The target is a barstar (barnase inhibitor) domain-containing protein.

Target sequence: MTEHVLELDLDGVTDKAALMDRCARHLELPDWFPRNWDALADSLTGLPDGPESGPVLVVVRNWRQYAKSRPEEWEIAQEVFSSAVDLAPALSVVLALGGSS

Starting minibinder sequence: LKLKFEGDELILTGKAENLAIFFANKKEAIEFAKKNEKYGFKKKQIGDLKILYSSKKEILPGIIIVEEEIFDKYKNEILEIVKLREEIAKKLQ

All structures and outcomes here are computed rather than measured, with the effect of each change judged from a prediction of the complex.

## Variant 1: I64T and E68D

The binder mutations I64T and E68D make the modelled interaction much weaker, so the starting sequence remains the working design. Binder I64 pairs its backbone with target V93 and L95 and rests against V94, while binder E68 forms a salt bridge with target R61. Threonine is more polar and aspartate has a shorter reach. Either could matter, but the variant cannot be placed reliably on the target.

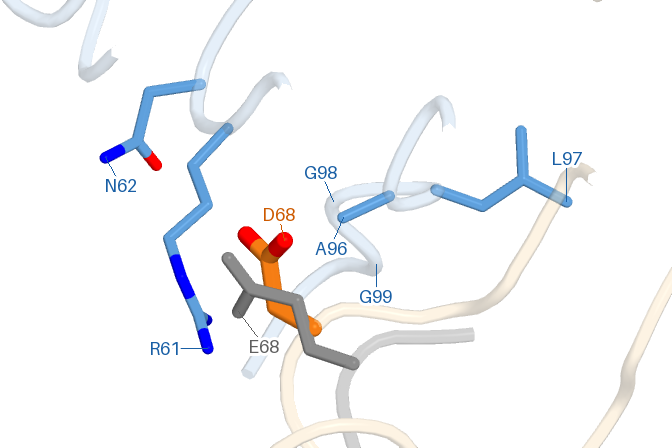
E68D near target R61 and L97, with the old side chain gray, the new one orange and target residues blue. Only one of the repeated predictions is pictured each time, with dashes for its possible hydrogen bonds; the description keeps to bonds found in a majority of the models.

## Variant 2: G62F and L79K

With G62F and L79K, the modelled interaction weakens sharply. In the working design, G62 makes a backbone hydrogen bond with target V93, and helical L79 lies against target V5 and L57. A ring may crowd the binder's loop, and lysine may suit the nonpolar patch poorly, although the variant's position is too uncertain to show either effect.

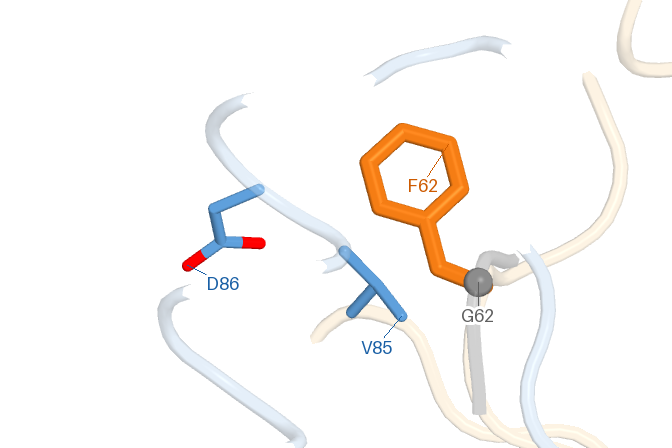
G62F beside target V85 and D86.

## Variant 3: L1M and V66P

Combining L1M with V66P gives a far weaker modelled interaction. Binder L1 rests against target Q78, which methionine only grazes. Binder V66 pairs its backbone with target L95 and L97, whereas proline keeps the L97 bond and touches V94 but loses the L95 bond. Proline has no amide hydrogen to donate, so interrupted strand pairing is a plausible cost.

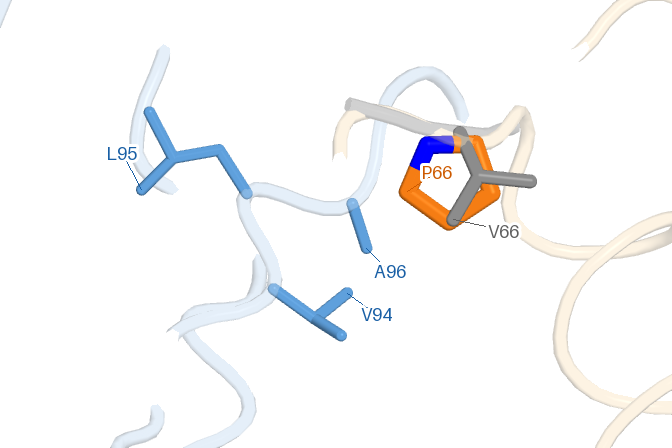
V66P beside target V94, L95 and A96.

## Variant 4: F5A, N18S and R85E

F5A, N18S and R85E together greatly weaken the modelled interaction, and no dependable arrangement emerges. In the working design, F5 lies against target W63, R64 and L97, and binder N18 hydrogen-bonds to target D86. Binder R85 bonds to the target backbone at V85, P89 and L91. Alanine removes a ring, serine shortens the reach, and glutamate cannot donate bonds to backbone carbonyls, so each may contribute.

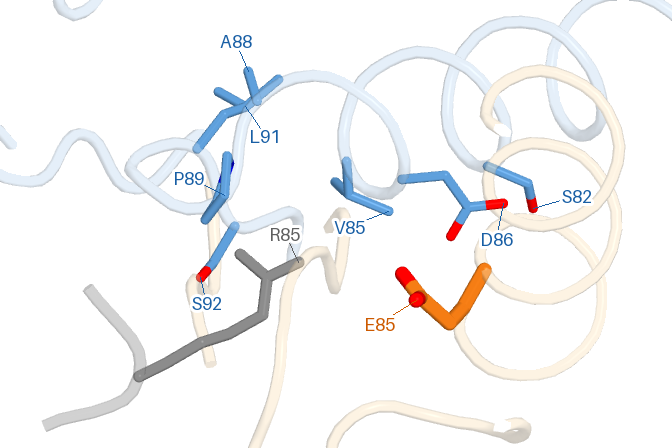
R85E, with the variant laid onto the earlier design's pose, near target V85, P89 and L91.

## Variant 5: F5Y and E69K

F5Y and E69K strengthen the modelled interaction, and both enter the working design. Binder Y5 keeps the contacts with target W63 and R64 but exchanges L97 for K68. Nearby, the backbone of binder G7 switches its hydrogen bond from target R64 to K68, and binder D8 gains a salt bridge to that lysine. Binder position 69 has no persistent target contact before or after, making tyrosine the likelier contributor, though it is not tested alone.

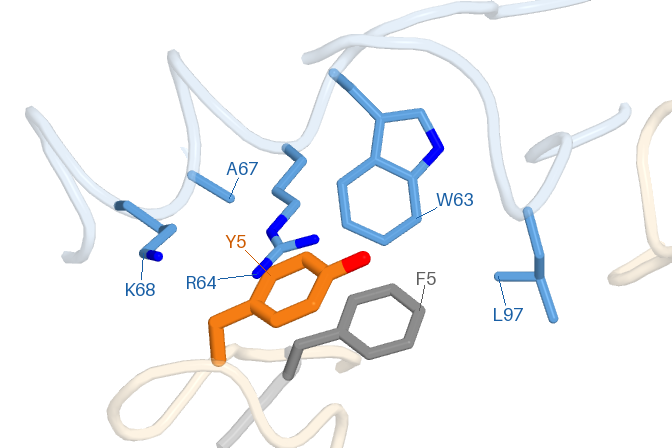
F5Y among target W63, R64, K68 and L97.

## Variant 6: I64H and V82Y

After I64H and V82Y, the modelled interaction is much weaker. Binder H64 retains the backbone pairing and the contact with target V94, while binder Y82 reaches target P55 and L57 as well as S92. These contacts do not explain the loss. Burying a polar histidine or accommodating a bulky tyrosine may carry a cost.

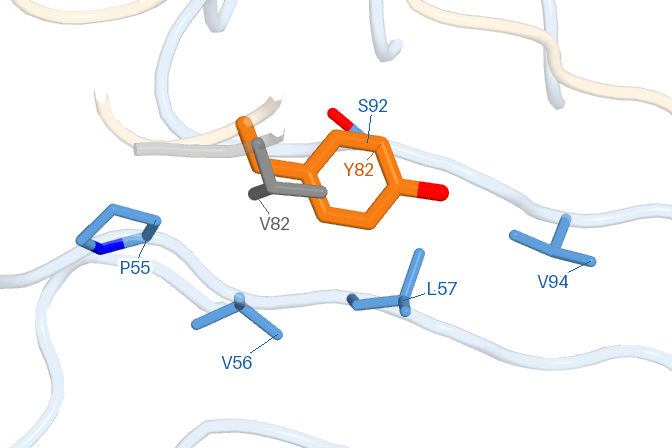
V82Y near target P55, L57 and S92.

## Variant 7: Y5Q and R85F

The pair Y5Q and R85F weakens the modelled interaction considerably. Binder Q5 hydrogen-bonds to target R64 but leaves W63 and K68, and the binder's G7 and D8 lose their polar links to that helix. Binder F85 gives up arginine's backbone bonds and finds no lasting contact. Both the ring at position 5 and the donor at position 85 may therefore matter.

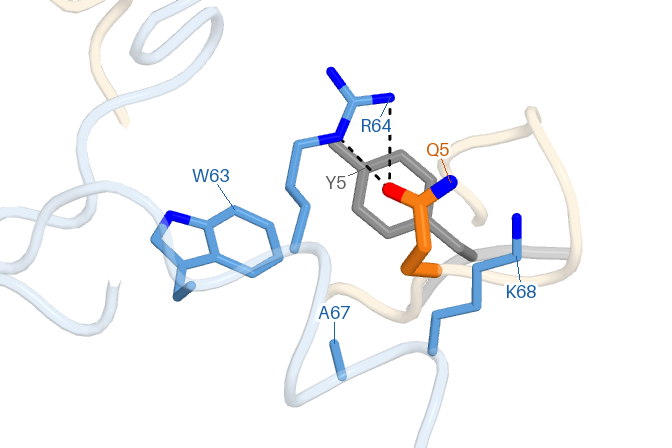
Y5Q near target W63, R64 and K68.

## Variant 8: K2M and R85M

Introducing K2M and R85M leaves the modelled interaction far weaker, with the binder's placement unresolved. Methionine is long and flexible but uncharged. It can reproduce neither the salt bridge from binder K2 to target E75 nor the bonds from binder R85 to the target backbone, suggesting that length alone is insufficient at one or both sites.

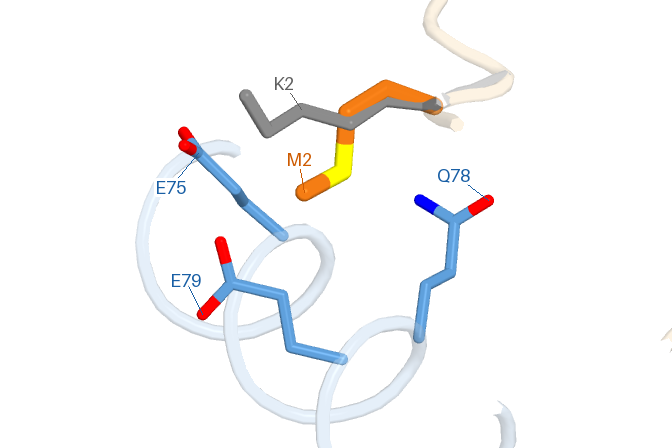
K2M beside target E75, Q78 and E79.

## Variant 9: V82I and R85K

V82I with R85K yields a weaker modelled interaction. Binder I82 adds target L57 to its contact with S92, but binder K85 bonds to the target backbone only at L91. The binder's links to target K68 also disappear. Arginine's broad guanidinium group can span several carbonyls, which may be why preserving the charge is not enough, although V82I could share the cost.

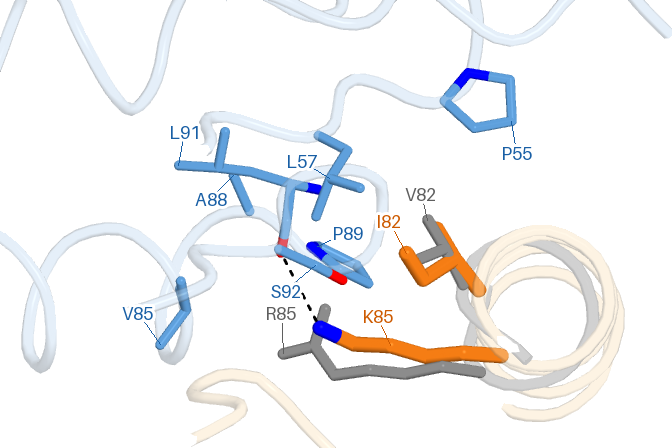
R85K and V82I near target L57, P89, L91 and S92.

## Variant 10: F71Y and I81Y

With F71Y and I81Y, the modelled interaction gets stronger, and the working design takes both. Binder F71 touches target L57, V59 and V94, whereas Y71 lies against V59 and R61. A ring with a polar tip may suit this border between nonpolar and charged surface. Binder position 81 makes no sustained target contact in either form, but an indirect contribution cannot be excluded.

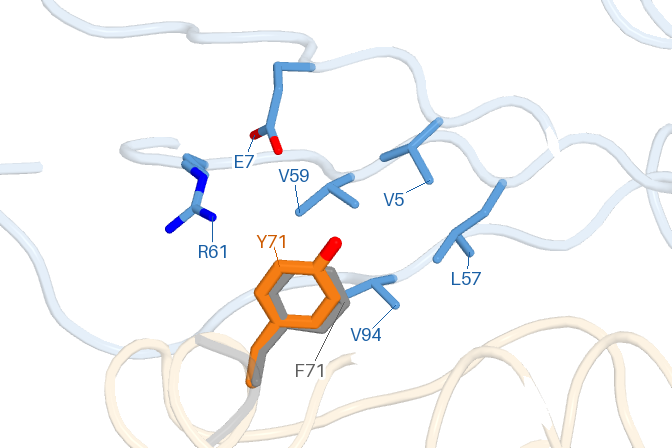
F71Y among target L57, V59, R61 and V94.

## Variant 11: K50I and I65V

K50I and I65V leave the modelled interaction about the same, and the variant is set aside. Binder position 50 has no regular target contact with either side chain. At binder position 65, valine preserves isoleucine's contact with target L97, suggesting that a slightly smaller nonpolar residue is tolerated.

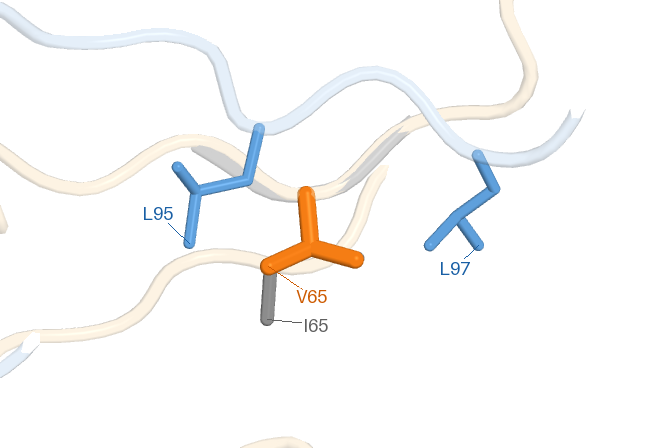
I65V beside target L95 and L97.

## Variant 12: L12F, I51M and L84K

Under L12F, I51M and L84K, the modelled interaction hardly changes, so the working design stays as it is. None of these binder positions consistently touches the target before or after mutation. Binder Y71 picks up target L57, without an evident benefit.

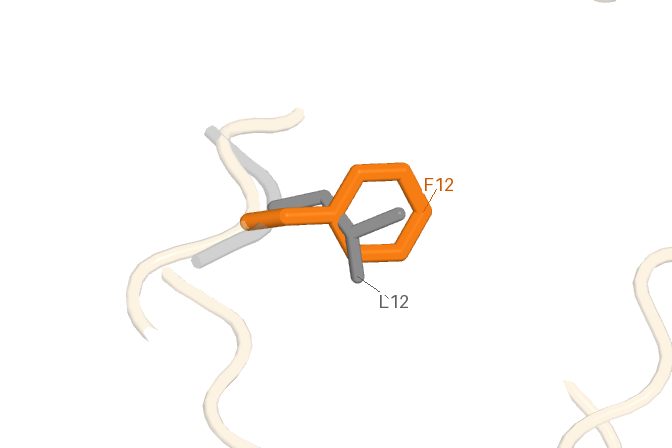
L12F, with no target residue close enough to be drawn.

## Variant 13: I63V and E86K

I63V and E86K cause a large weakening of the modelled interaction, and the complex cannot be predicted with confidence. In the working design, I63 nestles among target F81, S82, V85 and L95, while binder E86 touches target A90. Valine may underfill that largely nonpolar site, but its effect cannot be separated from the charge reversal at position 86.

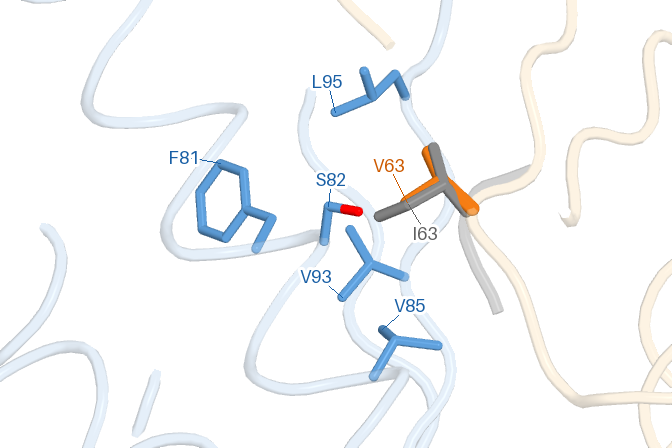
I63V among target F81, S82, V85 and L95.

## Variant 14: E68P and V82I

When E68P accompanies V82I, the modelled interaction weakens. Binder P68 touches target A96 and L97 but forfeits glutamate's salt bridge with R61 and its hydrogen bonds to the backbone of L97 and G99. Binder I82 keeps target L57 and S92 but loses P55. The missing polar bonds are a plausible cause, though V82I also appears in the weaker variant 9.

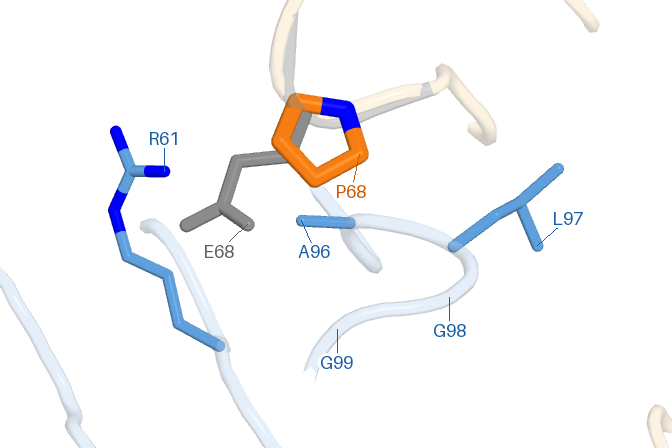
E68P near target R61, A96, L97 and G99.

## Variant 15: L12F, K50I and I51M

Together, L12F, K50I and I51M make the modelled interaction stronger, and all three join the working design. None has a stable target contact, yet binder Y71 gains target L57 and binder R85 recovers a bond to the backbone of target P89. Altered packing within the binder may be responsible. Each mutation has already appeared in a neutral variant, so the benefit seems to depend on the combination.

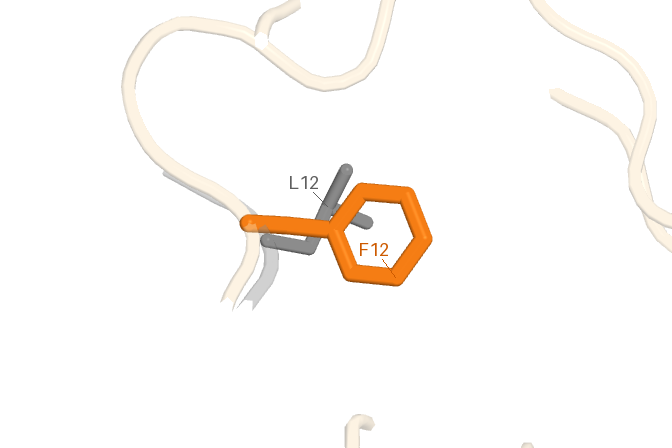
L12F in the binder, with no target residue near enough to show.

## Variant 16: K2Y and G62Y

K2Y and G62Y produce a weaker modelled interaction. Binder Y2 hydrogen-bonds to target E75 but lacks lysine's salt bridges with E75 and E79. Binder Y62 keeps the backbone bond to target V93 and adds contacts with V85 and P89, while neighbouring binder I63 loses target S82 and L95. The new contacts may not repay the lost charge pairing and disturbed packing.

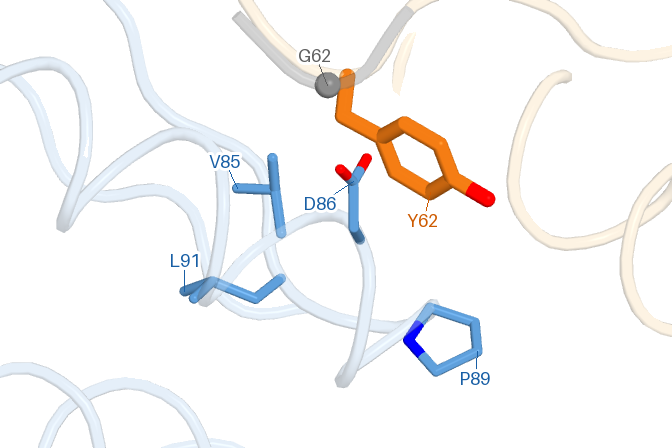
G62Y near target V85 and P89.

## Variant 17: I65L and E86L

With I65L and E86L, the modelled interaction holds roughly level, and neither is kept. Binder position 65 shifts its contact from target L97 to L95. Binder L86 retains target P55 and A90 and adds M1 and G54, while binder K2 loses target E79. Gains and losses may cancel, and a negative charge at position 86 appears dispensable.

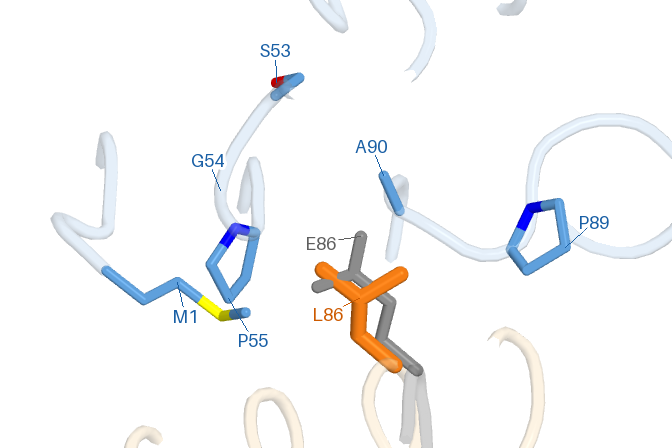
E86L among target M1, G54, P55 and A90.

## Variant 18: K2R and D72Y

K2R and D72Y make no appreciable difference to the modelled interaction and are not carried forward. Binder R2 keeps the salt bridge with target E79 but loses E75. Binder Y72 replaces aspartate's salt bridge to target R61 with hydrogen bonds to E7 and R61, as binder Y71 loses contact with that arginine. The alternative polar contacts seem to serve about equally well.

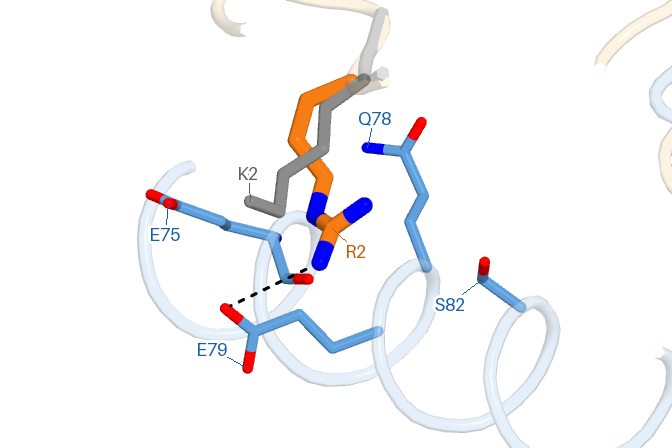
K2R beside target E75, Q78 and E79.

## The final design

The best design overall is variant 15, which carries F5Y, L12F, K50I, I51M, E69K, F71Y and I81Y. Its modelled interaction is much stronger than that of the starting binder, and its interface is predicted with confidence.

Final sequence: LKLKYEGDELIFTGKAENLAIFFANKKEAIEFAKKNEKYGFKKKQIGDLIMLYSSKKEILPGIIIVEEKIYDKYKNEILEYVKLREEIAKKLQ

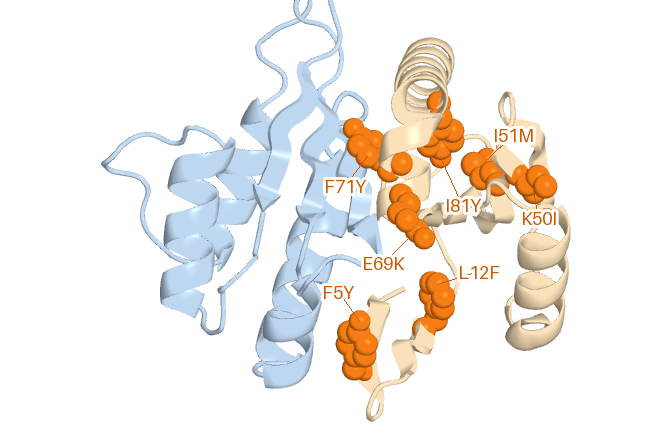
The final complex, with the target pale blue, the binder pale orange and side chains that differ from the start as orange spheres.

The predictions favor a binder whose residues 62 to 68 pair backbone to backbone with target V93, L95 and L97. Along this stretch they favor glycine at 62, isoleucine at 63 and 64, a nonpolar residue at 65, valine at 66, and glutamate at 68 to meet target R61.

On one flank, the preferred binder has a positive side chain at 2 facing target E75 and E79, and tyrosine at 5 against target W63, R64 and K68, supported by binder D8. On the other, its helix presents tyrosine at 71 to target V59 and R61, leucine at 79 and compact valine at 82 to the adjoining surface, and arginine at 85 to the target backbone around P89. Positions outside the interface can also help in combination.

The predictions disfavor proline in the pairing segment, aromatic bulk at 62, polar residues at 64, and loss of the charge at 2, the ring at 5 or the arginine at 85. Because every variant combines mutations, these preferences for individual positions remain inferences.